# Fitting a minibinder to Ureaplasma dihydrofolate reductase

How can a small helical protein hold a surface that mixes hydrocarbon, aromatic rings and charges of both signs? This site on Ureaplasma dihydrofolate reductase offers valine, isoleucine and tyrosine on its strands, while its loops carry lysines and aspartates. Covering nonpolar groups is generally favorable, but polar groups stripped of water need new partners.

The target sequence is: MLKLIWCQTLNGGISKNNKLPWYIKEELDHFYKTTKNHKIIMGKNTFDSLDQKPLNNRTNIIFSSIMQTPEDESYFVTNDFQQVLNDAKKEDIFIIGGKELFDIFLAYADVLIVSVLKDYYDCDLYMKVDYNNFNLDKQDVYDNFIVNYYSNKKEK

The 65-residue starting binder is: MKLSSESKKQFDKLLVQIVQEINFKYPDLITDERYQQLVKRARKQGNLEGLREQAERIAERLARQ

Computed backbone of the complex, before any changes:
Amino acid sequence: MLKLIWCQTLNGGISKNNKLPWYIKEELDHFYKTTKNHKIIMGKNTFDSLDQKPLNNRTNIIFSSIMQTPEDESYFVTNDFQQVLNDAKKEDIFIIGGKELFDIFLAYADVLIVSVLKDYYDCDLYMKVDYNNFNLDKQDVYDNFIVNYYSNKKEK
Amino acid sequence: MKLSSESKKQFDKLLVQIVQEINFKYPDLITDERYQQLVKRARKQGNLEGLREQAERIAERLARQ
């Protein structure tokens, strides 16, 4: 399944200057636990925000037309959108950001996993998602955020 | 004043749902300070009554700018 996962403010904010304006350990733990042992796909700007350090215990894939897979294969690079969709039919693949990648893949998402912070932070990028095409299957409530799990209403 | 743990969870779920509906219907409210203060007050008071109607009034004012 193709899965999109992100954390947003109450009003949908996801970053300020390509960085998270918050640090919430429980949300980072949720993200790790959810994506562990899976393929994760991110844009170059998101990878740069991690200081180009692959995330542990996951297969790191950078969606870019200008980067190359390193010889040590510590991460992989692709620009093949259709191959991502085909691979997602065979295994769970997580799109982890940024906004451009979410906007590209949203129309094809099987699952959305959205952490909503219970407060506002200063942001310059926002997610604007039409949830009418999704069912809210589950909510996990934490002290500082809620995790909403959505599945696509599409027949297939 | 403290709500029970279950009542607090129910309130937070409903708050997020309502705010998400409003943000989708009225995208110009997303960064509006008056709307953000309205939501913060509702959260502090533990009261969501009239939130949609008040948000609609703010959105109508923004549309006339």
């Amino acid at each position: 399944m193709l899965k999109l996962i992100w954390c947003q403010t109450l009003n949908g904010g996801i970053s300020k200057n390509n960085k998270l304006p918050w640090y919430i350990k429980e949300e980072l733990d949720h993200f790790y636990k959810t994506t562990k042992n899976h393929k994760i796909i991110m844009g170059k700007n998101t990878f740069d925000s991690l200081d180009q350090k692959p995330l542990n215990n996951r297969t790191n894939i950078i969606f870019s037309s200008i980067m190359q897979t390193p010889e040590d294969e510590s991460y992989f690079v692709t620009n093949d959108f259709q191959q991502v969709l085909n691979d997602a039919k065979k295994e769970d693949i997580f799109i982890i950001g940024g906004k451009e990648l979410f906007d590209i893949f949203l129309a094809y998402a099987d699952v959305l996993i959205v952490s909503v912070l219970k407060d506002y932070y200063d942001c310059d990028l926002y997610m604007k998602v039409d949830y009418n095409n999704f069912n809210l299957d589950k909510q996990d409530v934490y002290d500082n955020f809620i995790v909403n799990y959505y599945s696509n209403k599409k027949e297939k | 004043m403290k709500l029970s743990s279950e009542s607090k969870k129910q309130f937070d779920k409903l708050l997020v749902q309502i705010v998400q509906e409003i943000n989708f219907k009225y995208p110009d409210l997303i960064t509006d300070e008056r709307y953000q203060q309205l939501v913060k007050r509702a959260r502090k008071q533990g009261n969501l009554e009239g939130l949609r109607e008040q948000a609609e009034r703010i959105a109508e004012r923004l549309a006339r700018q």

The binder meets the site with two helices and the loop between them. All structures and outcomes here come from computation, and none from experiment. Each design mutates the best binder so far, the incumbent, and is compared with it. Residues belong to the binder unless identified as the target's.

1. How does Lys40 to Arg fare against the starting binder? It is predicted to fare better. On the second helix, lysine rests against target Tyr120; arginine keeps that contact and adds a salt bridge to target Asp119, plausibly through its longer reach. Asn23 also gains a hydrogen bond to the backbone of target Leu10. This design becomes the incumbent.

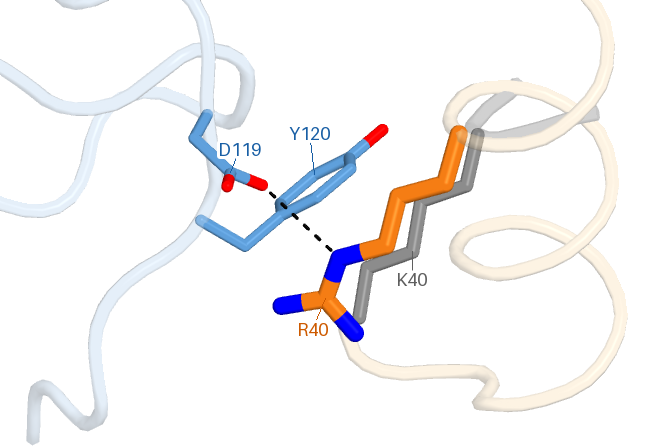
Lys40 to Arg, with the old side chain gray, the new one orange, and target Asp119 and Tyr120 blue. Throughout, dashed lines are the polar contacts of just the one model drawn; the text follows the consensus of the predictions, so the two can differ.

2. Is Lys13 to Ala, together with Arg40 to Lys, likely to hurt the interaction? Yes, the predicted harm is large. On the first helix, Lys13 lies across target Gln139 and Val141, whereas alanine only grazes target Gln139 and Ile146. Positions 40 and 43 also lose their salt bridges to target Asp119. Either mutation could be responsible, and neither is kept.

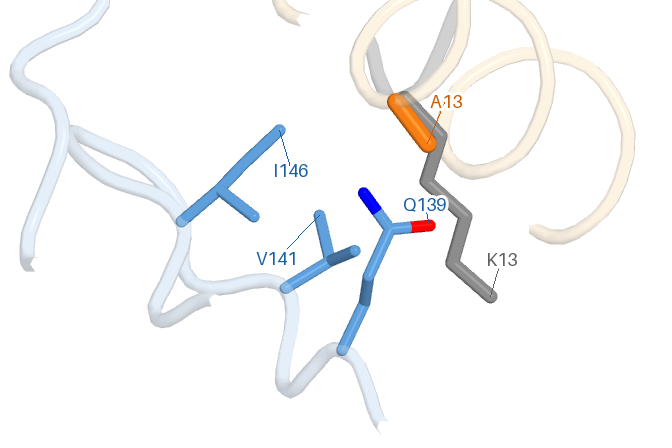
Lys13 to Ala beside target Gln139, Val141 and Ile146.

3. Is Gln20 to Asp beneficial, detrimental or neutral? Strongly detrimental, by prediction. This first-helix glutamine touches target Tyr131 and hydrogen-bonds to target Tyr150; with aspartate, the binder cannot be placed reliably. A shorter, charged side chain may shed water without finding a partner. Gln20 stays.

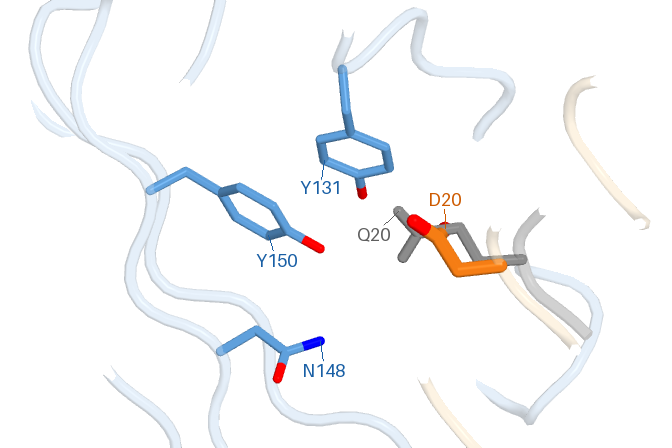
Gln20 to Asp with target Tyr131, Asn148 and Tyr150.

4. How does a design with Lys9 to Met and Val39 to Lys compare with the incumbent? It is computed to fare far worse. Lys9, on the first helix, contacts target Val141, and Val39, on the second, meets target Tyr120. The variant has no dependable bound arrangement and is dropped. A charge replacing compact hydrocarbon beside the ring may be costly, but the two effects cannot be separated.

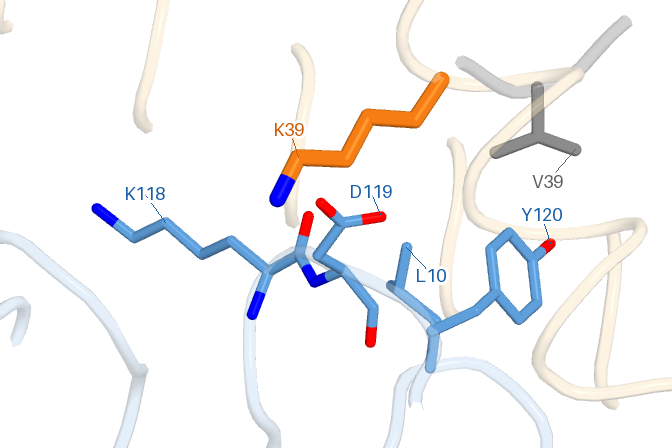
Val39 to Lys, overlaid on the earlier design's pose, with target Leu10, Lys118, Asp119 and Tyr120.

5. Would Lys13 to Glu with Thr31 to Ser hurt the interaction? Yes, severely in the model. The incumbent sets Lys13 against target Gln139 and Val141, and loop residue Thr31 against target Tyr126. The variant's placement is uncertain. Reversed charge, reduced hydrocarbon or both may explain the loss, and the incumbent stands.

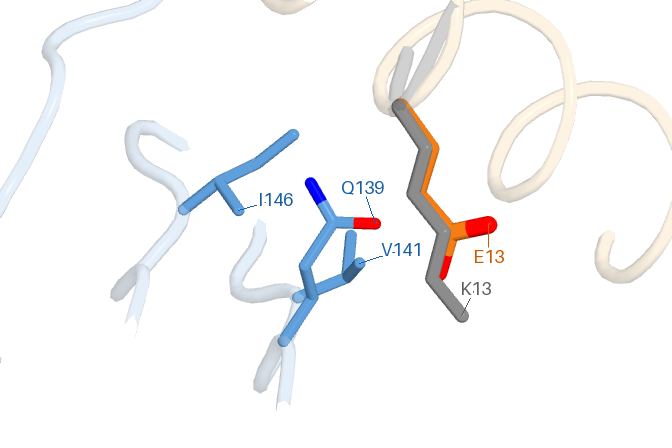
Lys13 to Glu near target Gln139, Val141 and Ile146.

6. Which word suits Gln20 to Ser: beneficial, detrimental or neutral? Detrimental, according to the prediction. Serine loses the hydrogen bond to target Tyr150 and scarcely reaches target Tyr131. It is probably too short to fill this space, so glutamine remains.

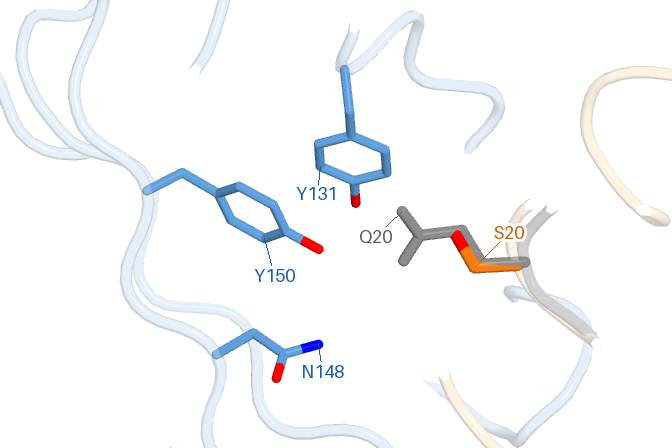
Gln20 to Ser with target Tyr131, Asn148 and Tyr150.

7. How does the pairing of Leu15 to Phe and Pro27 to Glu fare? It is predicted to fare better. Neither old residue touches the target consistently. Now Phe15, on the first helix, lays its larger nonpolar surface on target Leu10, while Glu27, in the loop, forms a salt bridge with target Lys128. These gains apparently outweigh some costs: Gln20 loses its tyrosine contacts, and Arg43 loses its bridge to target Asp119 and nears the like charge of target Lys118. Both mutations carry forward.

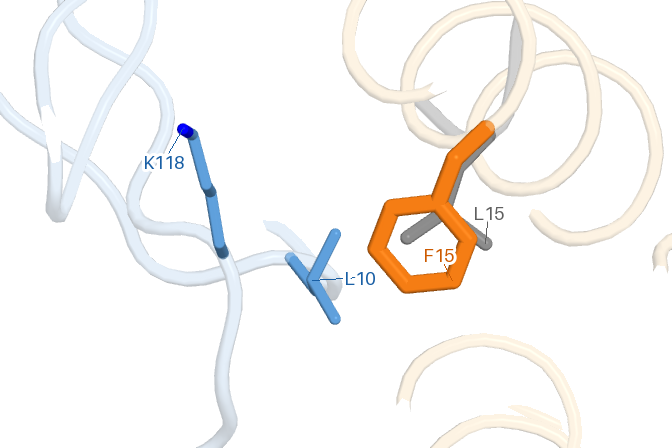
Leu15 to Phe beside target Leu10 and Lys118.

8. Is Asp12 to Met likely to weaken the interaction? Yes, a large loss is predicted. From the first helix, Asp12 lies against target Lys118 and pairs with its charge. Methionine cannot form that salt bridge, which may be why no convincing complex emerges. Asp12 is retained.

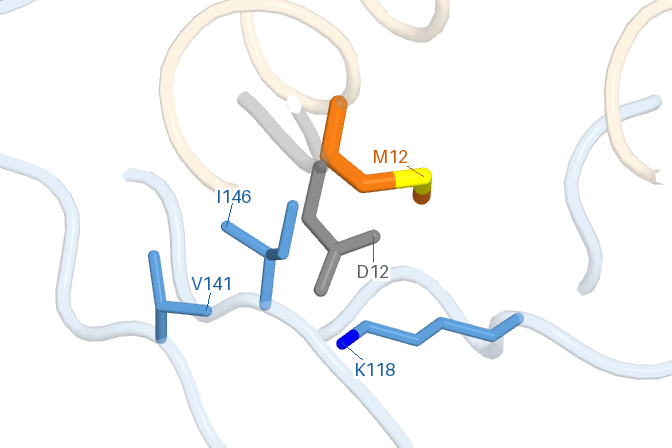
Asp12 to Met with target Lys118, Val141 and Ile146.

9. Taken together, are Ile30 to Val and Tyr35 to Phe beneficial, detrimental or neutral? Highly beneficial, in the prediction. In the loop, valine preserves isoleucine's packing and backbone hydrogen bond with target Asn11 and also meets target Tyr126. Position 35, on the second helix, only brushes target Tyr120 with or without its hydroxyl. Arg43 no longer crowds the charge of target Lys118, though Asn23 loses its hydrogen bond. These small shifts do not readily explain so large a gain. The pair joins the incumbent.

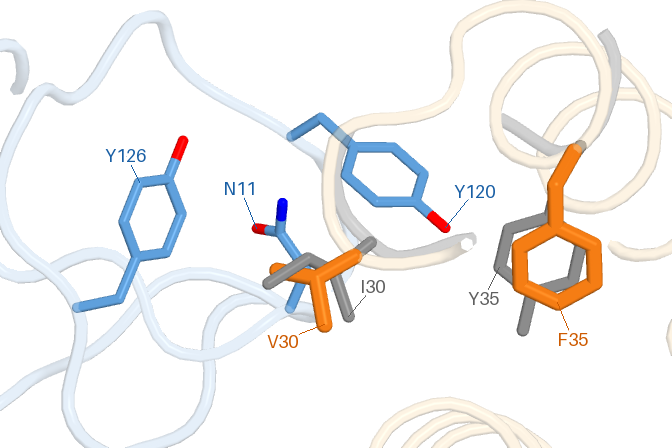
Ile30 to Val and Tyr35 to Phe with target Asn11, Tyr120 and Tyr126.

10. How does Lys13 to Ala fare alongside Val30 to Ile? It is predicted to fare worse. Isoleucine keeps valine's contacts with target Asn11 and Tyr126, but alanine gives up lysine's packing against target Gln139 and Val141. The shortened side chain at 13 is therefore the likelier cause. Neither mutation is adopted.

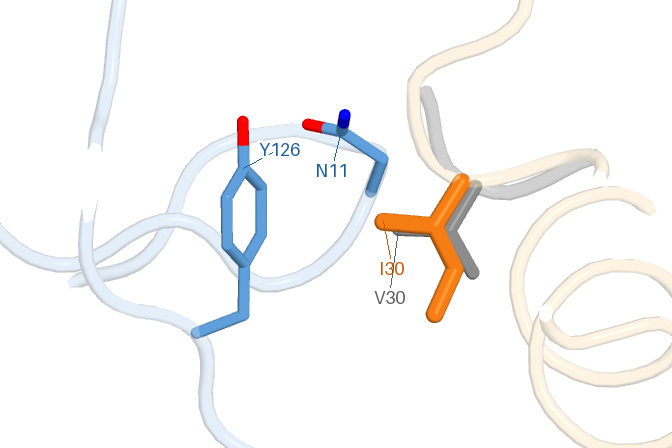
Val30 to Ile beside target Asn11 and Tyr126.

11. Should Lys9 to Ala hurt the interaction? No, predicted binding stays about the same. Alanine touches target Val141 just as lysine does, suggesting that this contact needs neither length nor charge. With no gain, the incumbent keeps Lys9.

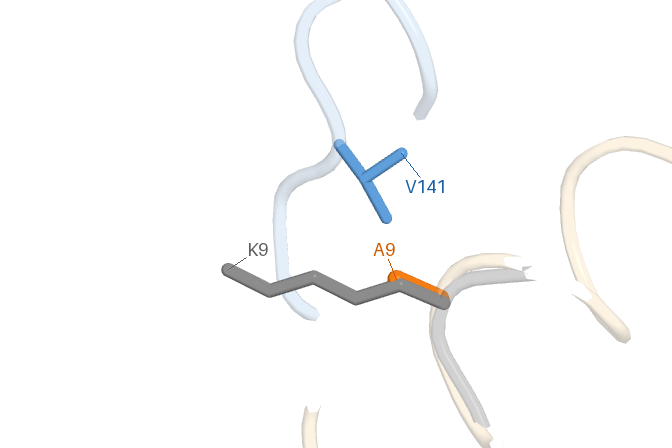
Lys9 to Ala next to target Val141.

12. Is Glu27 to Pro plus Val30 to Ile beneficial, detrimental or neutral? Neutral, as modelled. Proline forfeits the salt bridge to target Lys128, while isoleucine maintains the contacts with target Asn11 and Tyr126. The bridge may be worth little because water competes for both charges. The incumbent is unchanged.

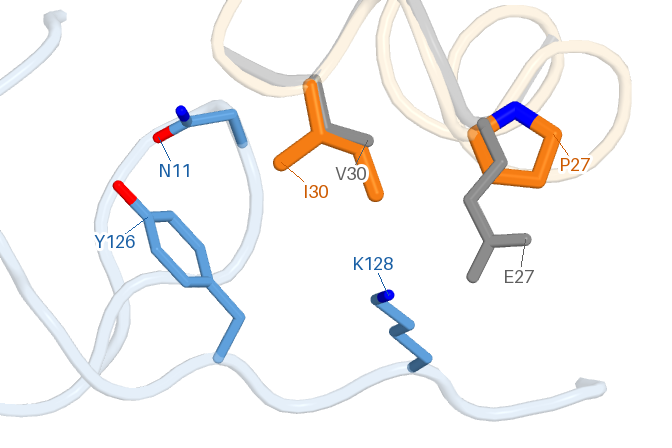
Val30 to Ile and Glu27 to Pro with target Asn11, Tyr126 and Lys128.

13. How does Glu27 to Asp compare with the incumbent? It is expected to fare about equally. The shorter acid still pairs with target Lys128 and also nestles against it, while Asn23 gains contact with target Asn11. Either length appears acceptable, and Glu27 stays.

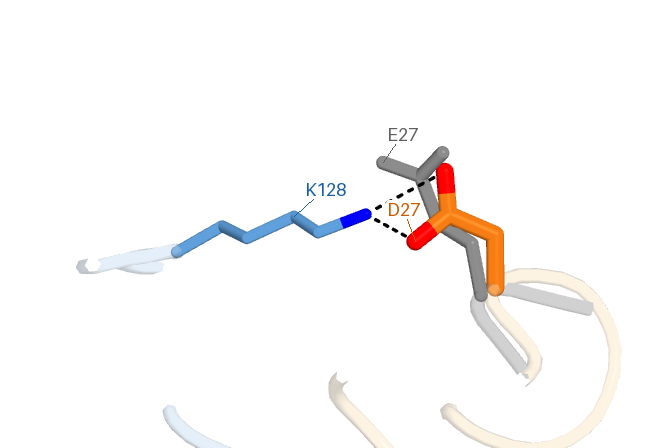
Glu27 to Asp beside target Lys128.

14. Are Gln20 to Ile and Asn23 to Glu likely to do harm? No, the modelled interaction is about as good. In the incumbent, both first-helix residues merely skim the target. Ile20 settles against target Val116 and Tyr131, and Glu23 touches target Asn11 and hydrogen-bonds to target Tyr120. Gln17 gains contacts too, but Thr31 leaves target Tyr126. The richer contacts do not explain the tie, and the pair is not kept.

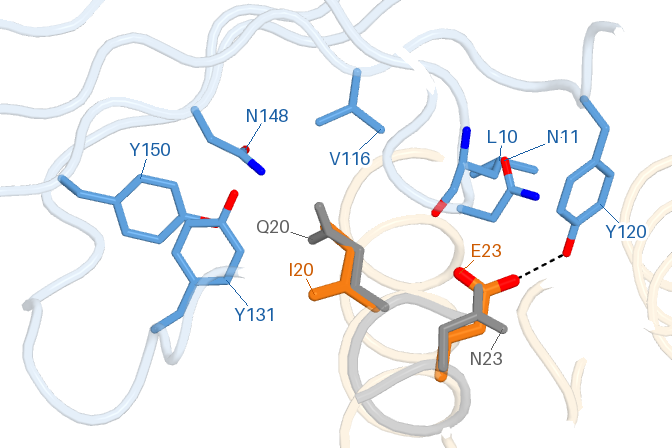
Gln20 to Ile and Asn23 to Glu among target residues including Asn11, Val116, Tyr120 and Tyr131.

15. Does Thr31 to Asn count as beneficial, detrimental or neutral? The prediction is neutral. Threonine's packing against target Tyr126 gives way to hydrogen bonds with target Asn11 and Tyr126. The exchange of packing for polar bonding seems roughly even, so Thr31 remains.

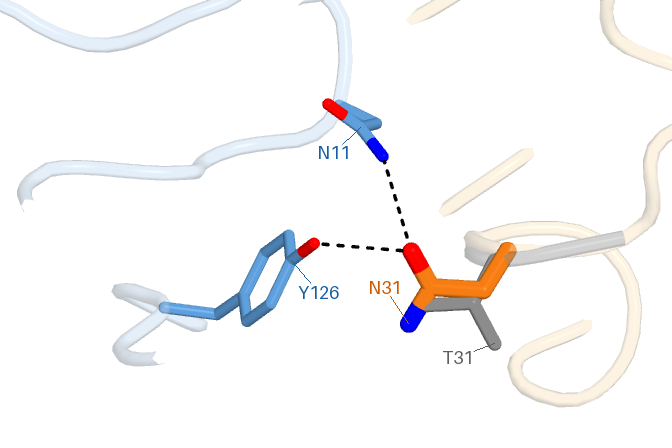
Thr31 to Asn with target Asn11 and Tyr126.

16. How does a design carrying Phe35 to Trp and Gln36 to Thr fare? It is computed to fare worse. Before and after, position 35 grazes target Tyr120 and position 36 rests on it, so the contacts offer no explanation. Tryptophan's bulk or threonine's lower helix propensity might disturb the second helix. Both mutations are discarded.

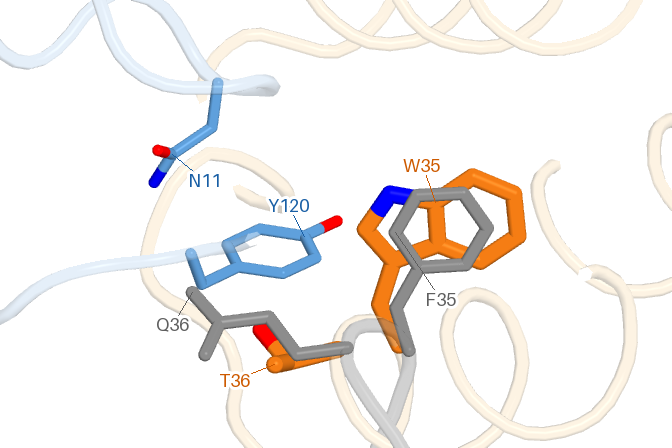
Gln36 to Thr and Phe35 to Trp near target Asn11 and Tyr120.

17. Would Glu27 to Pro alone hurt the interaction? No, it is predicted to stay about level. The salt bridge to target Lys128 dwindles to a glancing touch, and the incumbent stands. This tolerance points to Phe15 as the likelier source of the gain in design 7. Since design 12 differs only by Ile30 and also ties, Phe35 may matter more than Val30 in design 9, though it is never tested alone.

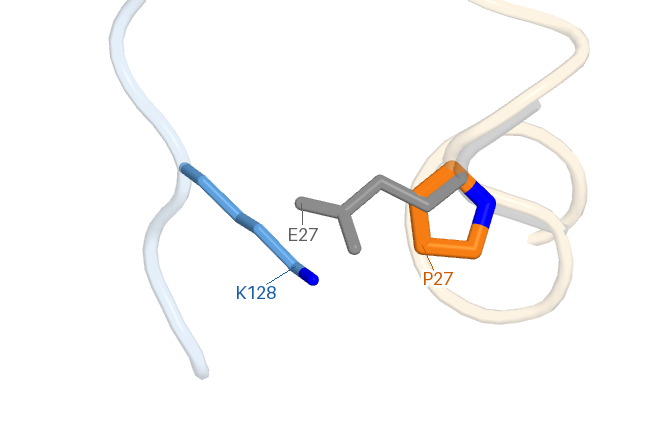
Glu27 to Pro beside target Lys128.

18. Is Lys13 to Leu with Arg43 to Val beneficial, detrimental or neutral? Neutral, by computation. Leucine retains the contacts with target Gln139 and Val141 and adds target Ile146, suggesting that hydrocarbon reach matters more here than positive charge. On the second helix, valine loses arginine's packing against target Lys118 and its hydrogen bond to that residue's backbone. A gain could be masking a loss, and neither mutation carries forward.

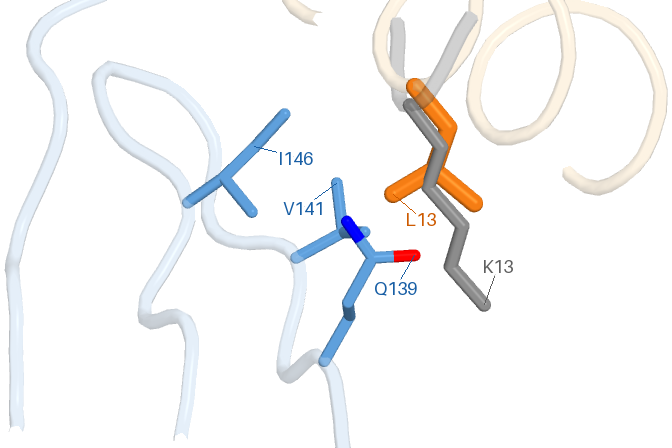
Lys13 to Leu with target Gln139, Val141 and Ile146.

The best binder overall is design 9, which combines Lys40 to Arg, Leu15 to Phe, Pro27 to Glu, Ile30 to Val and Tyr35 to Phe. It is predicted to be far better than the start, and its interface is modelled with confidence.

Its sequence is: MKLSSESKKQFDKLFVQIVQEINFKYEDLVTDERFQQLVRRARKQGNLEGLREQAERIAERLARQ

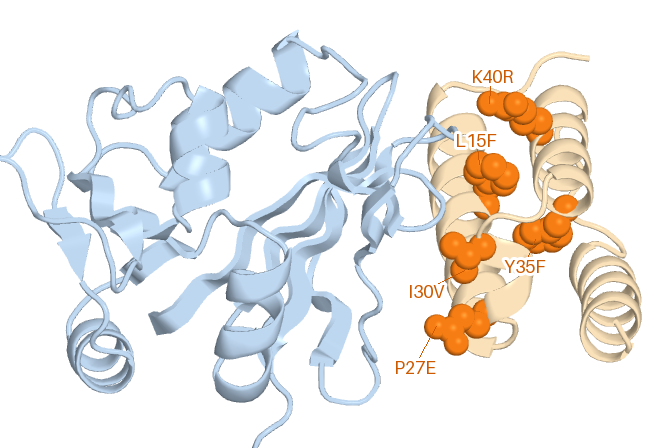
The whole final complex, with the target pale blue, the binder pale orange and the side chains that differ from the start as orange spheres.

What does this target want from a binder? The predictions favor a first helix with nonpolar contacts, Phe15 and Val19 on target Leu10 and Val16 on target Val116 and Ile146, while Phe24 covers target Val129 and Asp130. They also favor aspartate at 12, opposite target Lys118, and a substantial hydrocarbon stretch at 13, as in lysine or perhaps leucine. In the loop, valine or isoleucine at 30 supports packing and a backbone hydrogen bond with target Asn11. On the second helix, the favored arrangement has phenylalanine at 35 and gathers Gln36, Val39 and Arg40 around target Tyr120, with the arginine reaching target Asp119.

The predictions tolerate alanine at 9, aspartate or proline at 27, and asparagine at 31. They argue against methionine at 12 and aspartate or serine at 20. On the weaker evidence of paired mutations, they also discourage alanine or glutamate at 13, Met9 with Lys39, and Trp35 with Thr36.